User: The target is a STAS domain-containing protein from Streptomyces, possibly just one domain of it, and the binder is a nanobody.

Target: MPPSYEPLHVEIVSLRDHVLVRVRGELDCDTGPDLFATLAPLAHHRVELDFSQVHFMDSTGLNILRSQRRASRQAGGDLCLRLYTPPVRRVLDVTRTFDYLTAPCDA

Starting binder: EVQLVESGGGLVQPGGSLRLSCAASDYISSFLFVGWYRQAPGKGREFVAAIFSDGGTVYADSVKGRFTISRDNSKNTVYLQMNSLRAEDTAVYYCAALPARYVDRPYWGQGTQVTVSS

Folding the sequences together gives this model.
């Protein structure tokens, strides 16, 4: 019997000029597709991510964020990480992606 | 619980066309969007196209001009018309629907295979 994984929960809060996306749970290869599916259609929006309830993130999650920020900027939007936890911060530090992902979204 | 069922996949020659369908067990107008994604063997899942509740559409650059997403609310179905198919379009195609209210996570279909081969 395979182990149960904590589901990833995603809440979209639409503000007039911005989209706030709150994420909760663990971000890994099993839950990453849910986040990817949520963010990919929003590439033309200014998206701010709230990861204050994300207590685990691996390289799959990081790659989703990096790839989506790049894709969003190419489509005329942006994506940035506004809030995060120590485990998430540690992954960003080790991979030297903290400045890139937490830089504020351009208007 | 919403269920999504993809259909319309198959084997087609390069330059050919297919139409994929994503039938939902609930009103598709209640979703923020319904999107198509694809995954080729050995690759990560790739965004293809999405249609939002207001009718707006978004396409990946790789499919613009060749694929058209549309919907029929009376049939609770979203379609992906795929024209000018190429070998690199070969993949399992998945639909996903994102609920409009306090969203937990997308609903996913189980996928339909599209193979472009001579």
């Amino acid at each position: 019997m395979p182990p149960s994984y904590e589901p990833l929960h995603v809440e979209i809060v639409s503000l007039r000029d911005h989209v706030l996306v709150r994420v909760r749970g663990e971000l890994d290869c099993d839950t990453g597709p849910d986040l990817f599916a949520t963010l990919a259609p929003l590439a033309h929006h200014r998206v701010e991510l709230d990861f204050s309830q994300v207590h685990f993130m691996d390289s799959t999650g990081l790659n989703i964020l990096r790839s989506q920020r790049r894709a969003s900027r190419q489509a005329g939007g942006d994506l940035c990480l506004r809030l995060y936890t120590p485990p998430v911060r540690r992954v960003l530090d080790v991979t030297r992606t903290f400045d890139y992902l937490t830089a504020p979204c351009d208007a | 619980e919403v269920q999504l069922v993809e259909s319309g996949g198959g084997l087609v020659q390069p330059g050919g066309s297919l139409r994929l369908s994503c039938a939902a067990s609930d009103y598709i107008s209640s979703f923020l969007f319904v999107g198509w994604y694809r995954q080729a063997p050995g690759k990560g899942r790739e965004f293809v196209a999405a249609i939002f509740s207001d009718g707006g559409t978004v396409y990946a650059d790789s499919v613009k001009g060749r694929f058209t997403i549309s919907r029929d609310n009376s049939k609770n179905t979203v379609y992906l018309q795929m024209n000018s198919l190429r070998a690199e379009d070969t993949a399992v195609y998945y639909c996903a629907a994102l609920p409009a209210r306090y969203v937990d996570r997308p609903y996913w279909g189980q996928g339909t295979q599209v193979t472009v081969s001579s």

Where is the site?

Expert: It spans a target helix and the strands and loops beside it. The binder's Phe33, Phe47, Ala50 and Phe52 gather around target Pro41, while its framework Tyr37 and Trp108 hydrogen-bond to target Ala37 and Asp34, respectively. Numbering runs sequentially along each chain, not by an antibody scheme. Every structure and binding outcome here is computed, and none is measured.

User: Each variant mutates the incumbent, the best binder so far. Does p.Val58Ser with p.Val103Tyr strengthen binding? Val58 in CDR2 grazes target Pro41 and His44, and Val103 in CDR3 grazes target Val10 and Glu11.

Expert: No, predicted binding stays about the same. Ser58 hydrogen-bonds to target Pro41's backbone, and Tyr103 to Val10's backbone and Thr38. Binder Leu98 loses target Ile12, which may offset those gains.

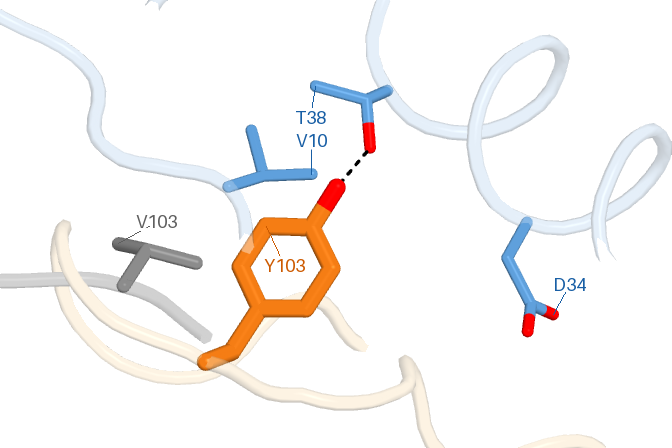
The p.Val103Tyr mutation, old side chain gray and new orange, with target Val10, Asp34 and Thr38 in blue. Dashes in these pictures mark polar contacts in a single prediction; the text counts only contacts that most of the models share.

User: Leu32 in CDR1 only brushes target Ile12. Does p.Leu32Tyr gain or lose affinity?

Expert: Neither, as modelled. Tyr32 rests against target Ile12 and Leu42, but binder Leu98 gives up Ile12, so one contact may simply replace another.

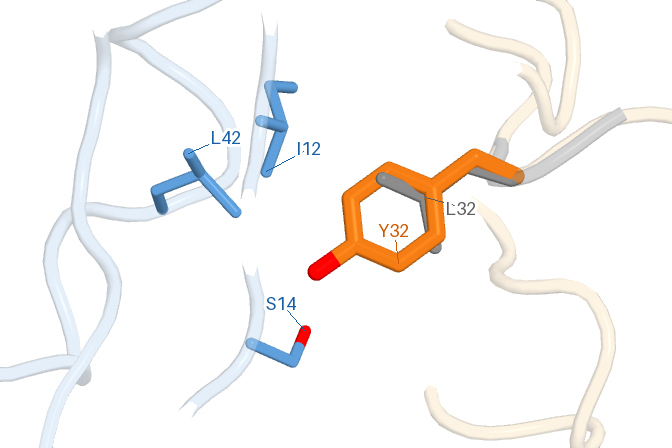
The p.Leu32Tyr mutation with target Ile12, Ser14 and Leu42.

User: Phe52 in CDR2 lies against target Pro41 and Leu42. Any binding penalty from p.Phe52Leu?

Expert: Yes, a predicted penalty. Leu52 only skims target Pro41, His44 and His45, and binder Arg105 loses its salt bridge to target Asp34. Either loss could contribute.

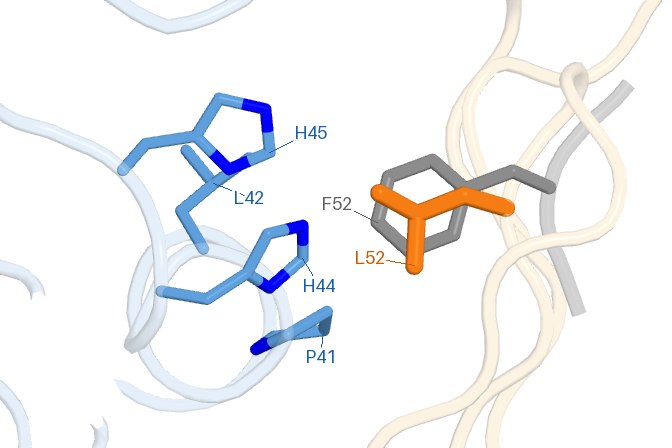
The p.Phe52Leu mutation with target Pro41, Leu42, His44 and His45.

User: Characterise the outcome of p.Val103Phe with p.Asp104Ser. Val103 lightly touches target Val10 and Glu11, and Asp104 target Leu8, His9, Val10 and Arg24.

Expert: Improved predicted binding, making this the incumbent. Phe103 spreads over target His9, Val10, Glu11 and Arg22, while Ser104 forms a backbone-to-backbone hydrogen bond with Val10. CDR3 probably gains by anchoring to this strand, though neither mutation can take the credit alone.

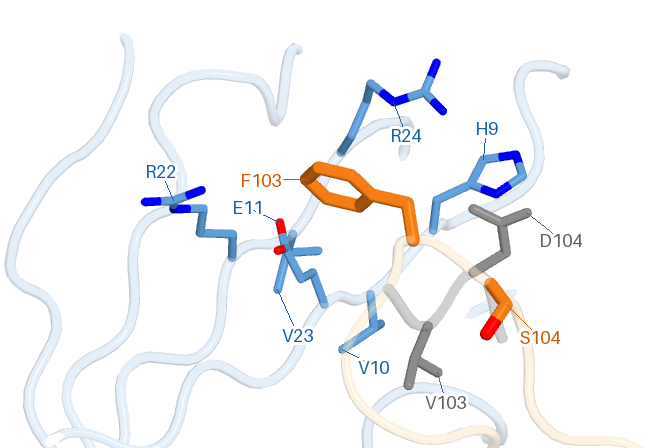
The p.Val103Phe and p.Asp104Ser mutations, old binder laid onto the new pose, with target His9, Val10, Glu11, Arg22, Val23 and Arg24.

User: Do p.Leu32Gly, p.Leu98Thr and p.Arg101Gln together strengthen binding? Leu32 now contacts target Ile12, Leu98 contacts Ile12 and Thr38, and Arg101 brushes Glu11, Ile12 and Ser14.

Expert: No, computed binding is about level. Gly32 has no lasting contact, and Thr98 and Gln101 touch the target only faintly. Binder Phe33 picks up target Ile12 and Trp108 picks up target Pro33, perhaps compensating.

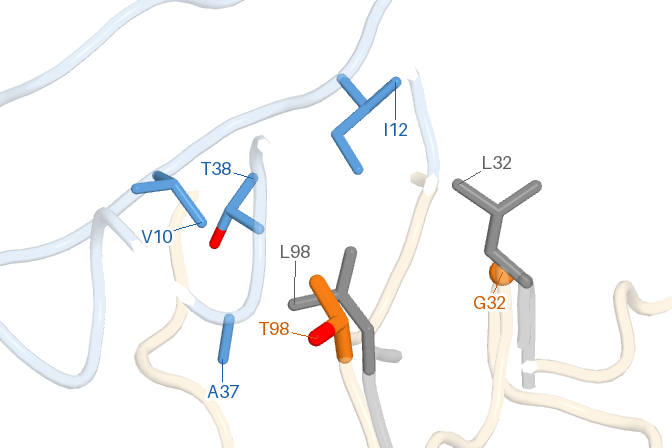
The p.Leu98Thr and p.Leu32Gly mutations with target Val10, Ile12, Ala37 and Thr38.

User: Ser53 in CDR2 makes no consistent target contact. Does p.Ser53Asn gain or lose affinity?

Expert: It gains predicted affinity and becomes the incumbent. Asn53 also stays off the target, although binder Val58 now meets target His44. An effect on loop shape is possible, but the contacts offer no clear explanation.

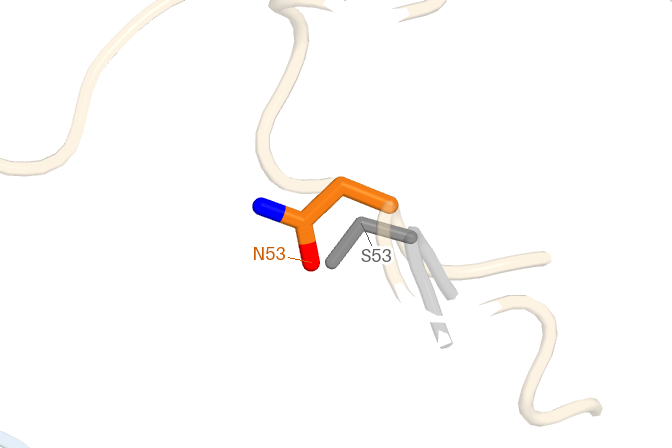
The p.Ser53Asn mutation, with no target residue close enough to draw.

User: Any penalty from p.Leu32Tyr, p.Leu98Ile and p.Tyr102Gly together? Leu32 touches target Ile12, Leu98 touches Val10 and Ile12, and Tyr102 touches Glu11.

Expert: None; the prediction is a bonus, and all three carry forward. Tyr32 keeps target Ile12 and hydrogen-bonds to Ser14, Ile98 adds Thr38, and Gly102 makes only faint contact. Binder Phe33 gains target Ile12 and Phe52 gains His45, while Val58 loses His44. Closer hydrophobic packing around Ile12 may explain it. Since p.Leu32Tyr alone was neutral earlier, the credit stays with the combination.

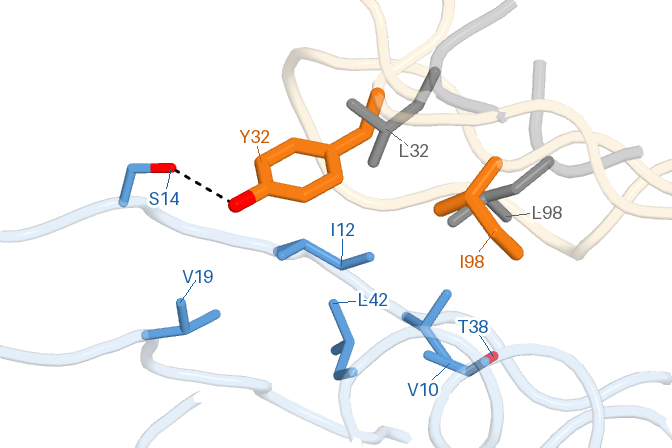
The p.Leu98Ile and p.Leu32Tyr mutations with target Val10, Ile12, Ser14, Val19, Thr38 and Leu42.

User: Characterise p.Phe33Asn with p.Phe52Asn and p.Pro106Arg. Phe33 covers target Ile12, Thr38 and Pro41; Phe52 covers Pro41, Leu42 and His45; Pro106 meets Val10 and Asp34.

Expert: Impaired binding is predicted. Asn33 hardly reaches target Pro41, Asn52 disengages, and binder Ile98 loses target Ile12. Arg106 contacts target Ala37 and hydrogen-bonds to Thr38, but that probably cannot repay stripping two rings from a largely nonpolar patch.

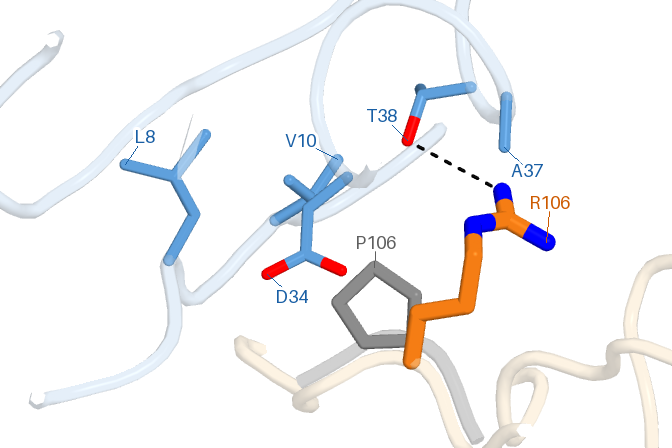
The p.Pro106Arg mutation with target Leu8, Val10, Asp34, Ala37 and Thr38.

User: Do p.Tyr32Gln, p.Phe33Val and p.Phe103Gln strengthen binding? Tyr32 holds target Ile12 and Ser14, Phe33 spans Ile12, Thr38 and Pro41, and Phe103 covers His9 to Glu11 and Arg22 to Arg24.

Expert: No, predicted binding gets weaker. Gln32 retains only target Ile12, Val33 only Pro41, and Gln103 a trace of His9. Lost nonpolar coverage is the likely cost, even though binder Arg105 forms a salt bridge with target Asp34.

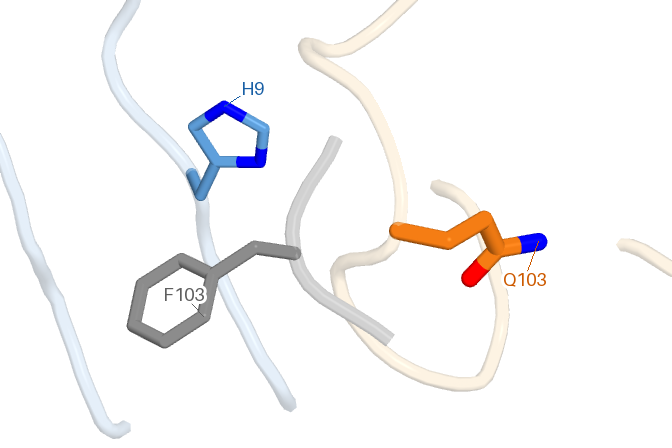
The p.Phe103Gln mutation, old binder laid onto the new pose, with target His9.

User: Gly102 skims target Val10 and Glu11, Phe103 lies across two target strands, and Arg105 rests on target Pro7. Does combining p.Gly102Tyr, p.Phe103Lys and p.Arg105Ile gain or lose affinity?

Expert: It loses a great deal of predicted affinity. All three new residues merely graze the target, while binder Phe33 loses target Ile12 and Ile98 loses Val10. Lysine may fit poorly beside target Arg22 and Arg24, but the three effects cannot be separated.

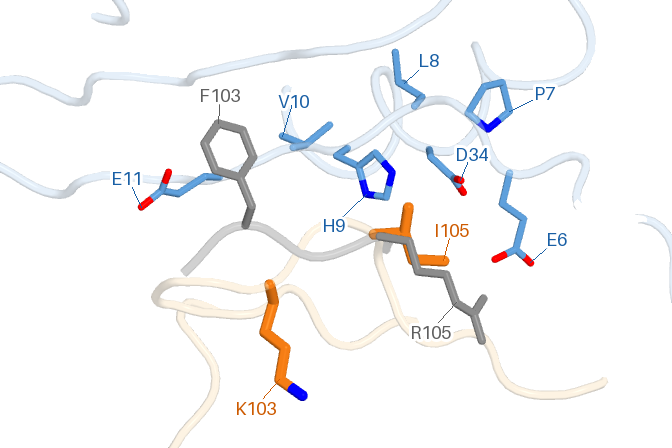
The p.Phe103Lys and p.Arg105Ile mutations with target Glu6, Pro7, Leu8, His9, Val10, Glu11 and Asp34.

User: Any penalty from p.Phe52Leu in this incumbent, where Phe52 contacts target Pro41, Leu42 and His45?

Expert: None predicted, and no bonus either. Leu52 again makes only glancing contact, and binder Val58 gains target His44. The earlier penalty evidently depends on context, perhaps because this incumbent is better anchored elsewhere and has no Arg105 salt bridge to lose.

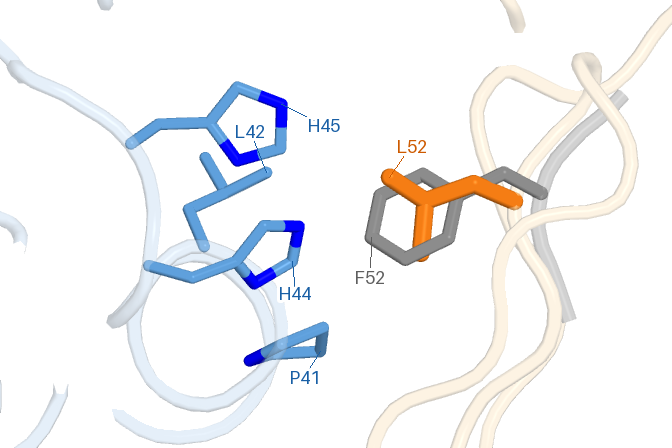
The p.Phe52Leu mutation with target Pro41, Leu42, His44 and His45.

User: Characterise p.Ser104Gln. Ser104 pairs its backbone with that of target Val10.

Expert: Essentially unchanged binding, as computed. Gln104 keeps that hydrogen bond, suggesting the main chain matters more here than the side chain. Binder Phe33 loses target Ile12 and Ile98 loses Val10 without evident cost.

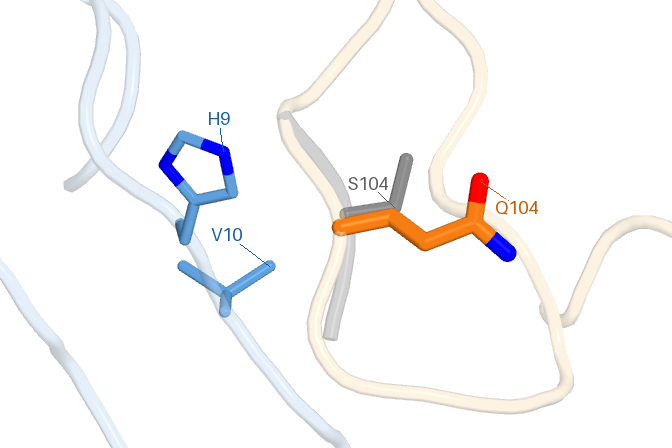
The p.Ser104Gln mutation with target His9 and Val10.

User: Do p.Tyr32Asp, p.Ser104Pro and p.Arg105Ser strengthen binding? Tyr32 engages target Ile12 and Ser14, Ser104 bonds to Val10, and Arg105 touches Pro7.

Expert: No, predicted binding gets far weaker. Asp32 shifts to target Leu15, Ser105 hydrogen-bonds to Leu8's backbone, and Pro104 loses the Val10 bond. Proline has no backbone NH to donate, making it a plausible culprit, though a charge near target Ile12 could also hurt.

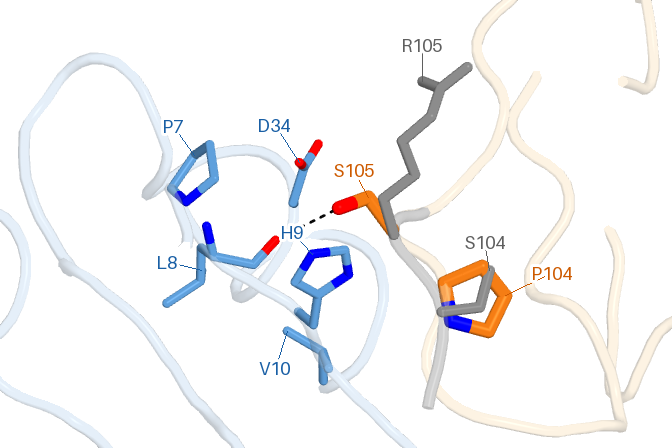
The p.Arg105Ser and p.Ser104Pro mutations with target Pro7, Leu8, His9, Val10 and Asp34.

User: Does combining p.Tyr32Ser, p.Phe33Tyr and p.Pro106Val gain or lose affinity? Tyr32 meets target Ile12 and Ser14; Phe33 meets Ile12, Thr38 and Pro41; Pro106 meets Val10 and Asp34.

Expert: Neither gain nor loss is predicted. Ser32 keeps target Ile12, Val106 keeps Asp34, and Tyr33 lies against Pro41 and Leu42 while hydrogen-bonding to Thr38's backbone. Binder Pro99 gains target Val10 as Ile98 loses it, and Phe103 reaches target Gln53, so the exchanges may balance.

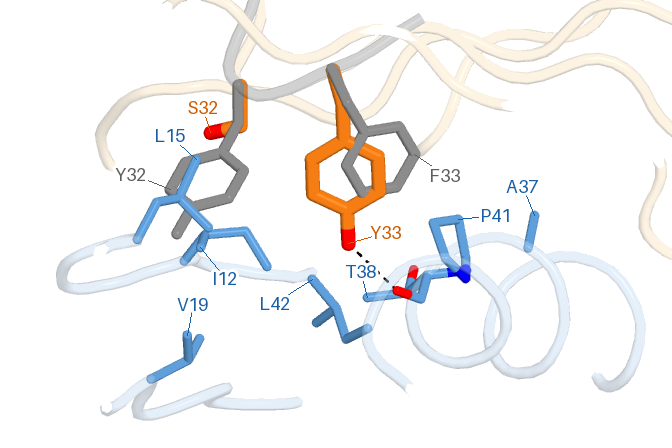
The p.Phe33Tyr and p.Tyr32Ser mutations with target Ile12, Leu15, Val19, Ala37, Thr38, Pro41 and Leu42.

User: Any penalty from p.Val58Ser with p.Phe103Trp? Val58 touches target Pro41, and Phe103 covers target His9 to Glu11 and Arg22 to Arg24.

Expert: No predicted penalty, nor a bonus. Ser58 trades packing for a hydrogen bond to target Pro41's backbone. Trp103 covers the same residues as phenylalanine, so this surface seems to accept a larger ring without rewarding it.

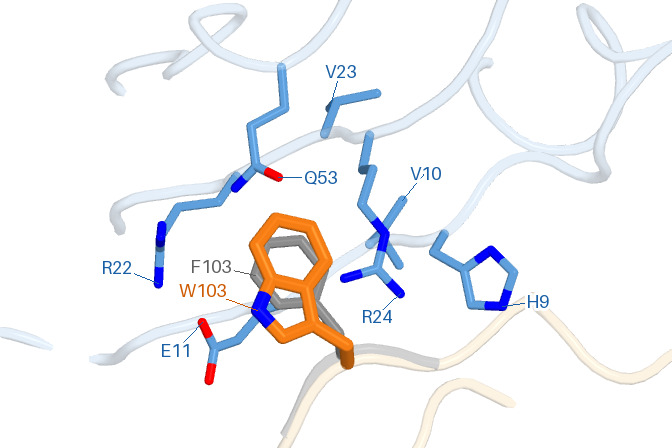
The p.Phe103Trp mutation with target His9, Val10, Glu11, Arg22, Val23, Arg24 and Gln53.

User: Characterise p.Phe33Gly, where Phe33 bridges target Ile12, Thr38 and Pro41.

Expert: Impaired binding, by prediction. Gly33 holds no stable contact, binder Phe52 loses target His45, and Ile98 loses Val10. Removing the ring probably leaves a gap between the target's strand and helix.

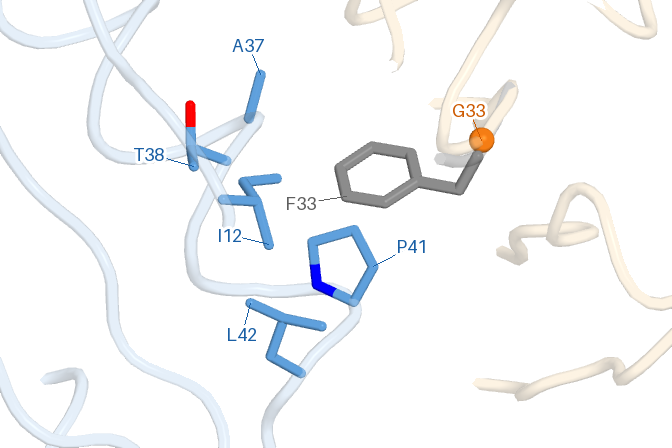
The p.Phe33Gly mutation with target Ile12, Ala37, Thr38, Pro41 and Leu42.

User: Does p.Phe33Tyr alone strengthen binding, starting from those same Phe33 contacts?

Expert: No, modelled binding weakens. Tyr33 keeps target Thr38 and Pro41 and bonds to Thr38's backbone, but leaves Ile12. Binder Ile98 loses target Val10 and Ile12, and Phe103 shifts toward Thr38. The hydroxyl may disturb the neighbouring packing, a cost that the accompanying mutations at 32 and 106 perhaps relieved earlier.

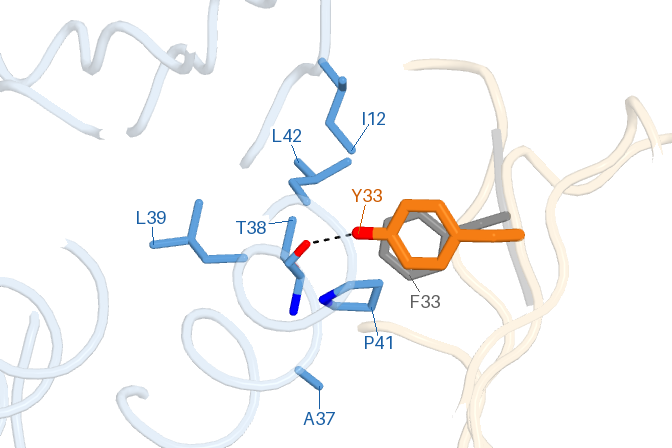
The p.Phe33Tyr mutation with target Ile12, Ala37, Thr38, Leu39, Pro41 and Leu42.

User: Ile98 sits among target Val10, Ile12 and Thr38. Does p.Ile98Tyr gain or lose affinity?

Expert: It loses predicted affinity heavily. Tyr98 keeps those partners and even hydrogen-bonds to Val10's backbone, yet binder Phe33, Phe103 and Trp108 lose target Ile12, Val23 and Pro33, respectively. The ring may be too bulky for a spot that accommodates leucine, isoleucine or threonine, though the contacts alone do not explain so large a drop.

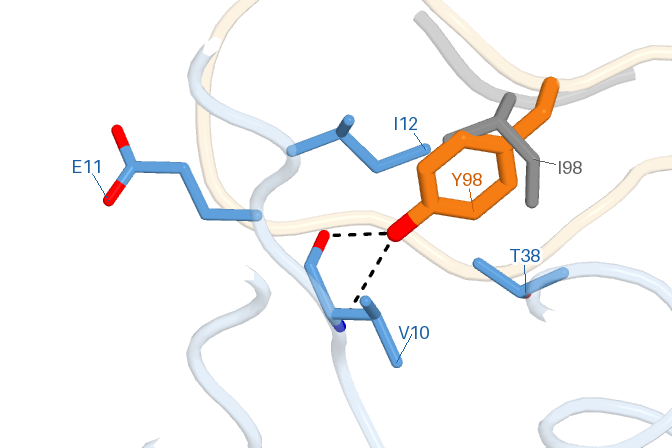
The p.Ile98Tyr mutation with target Val10, Glu11, Ile12 and Thr38.

User: Any penalty from p.Tyr32Phe with p.Phe103Ile? Tyr32 contacts target Ile12 and hydrogen-bonds to Ser14, and Phe103 spans the two target strands.

Expert: None in the prediction, and no bonus. Phe32 touches both target residues without the hydrogen bond, and Ile103 retains target His9, Val10, Glu11 and Arg24. Neither the hydroxyl at 32 nor aromaticity at 103 appears essential.

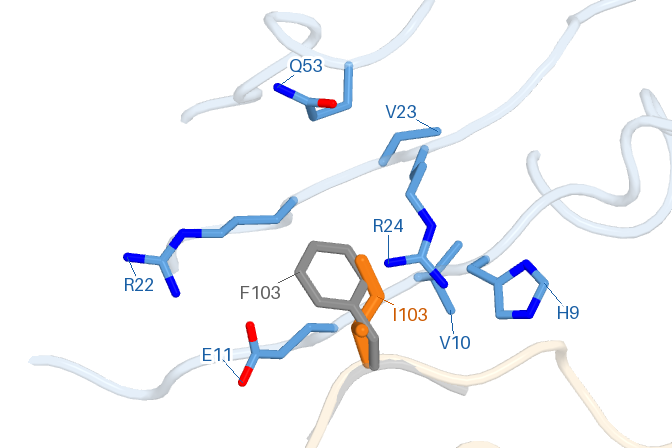
The p.Phe103Ile mutation with target His9, Val10, Glu11, Arg22, Val23, Arg24 and Gln53.

User: Which design comes out best?

Expert: The incumbent carrying p.Leu32Tyr, p.Ser53Asn, p.Leu98Ile, p.Tyr102Gly, p.Val103Phe and p.Asp104Ser. It is predicted to bind far better than the start, with a confidently modelled interface.

Final binder: EVQLVESGGGLVQPGGSLRLSCAASDYISSFYFVGWYRQAPGKGREFVAAIFNDGGTVYADSVKGRFTISRDNSKNTVYLQMNSLRAEDTAVYYCAAIPARGFSRPYWGQGTQVTVSS

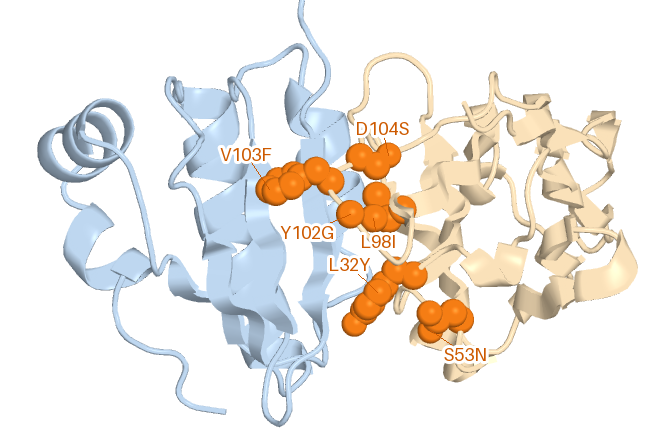
The whole final complex, target pale blue and binder pale orange, with side chains that differ from the start as orange spheres.

User: What does this target want from a binder?

Expert: The predictions favor nonpolar packing between its helix and strand, plus a CDR3 anchor along that strand. Binder position 33 does best with phenylalanine, reaching target Ile12, Thr38 and Pro41, and 98 with a compact side chain such as isoleucine. Position 103 suits a sizeable hydrophobe, whether phenylalanine, tryptophan or isoleucine, while 104 should preserve the backbone bond to target Val10.

Phe52 is the safer choice beside target Pro41, and Asn53 helps for unclear reasons. Positions 32 and 58 are more permissive. Framework Tyr37, Phe47 and Trp108 contact the helix in the final design, but no variant tests them.

The predictions argue against tyrosine at 98 and against glycine or an unaccompanied tyrosine at 33. Less certainly, because they come only in combinations, they disfavor asparagine or valine at 33, glutamine or lysine at 103, proline at 104 and aspartate at 32. An added hydrogen bond seems a poor trade when it disturbs the surrounding hydrophobic packing.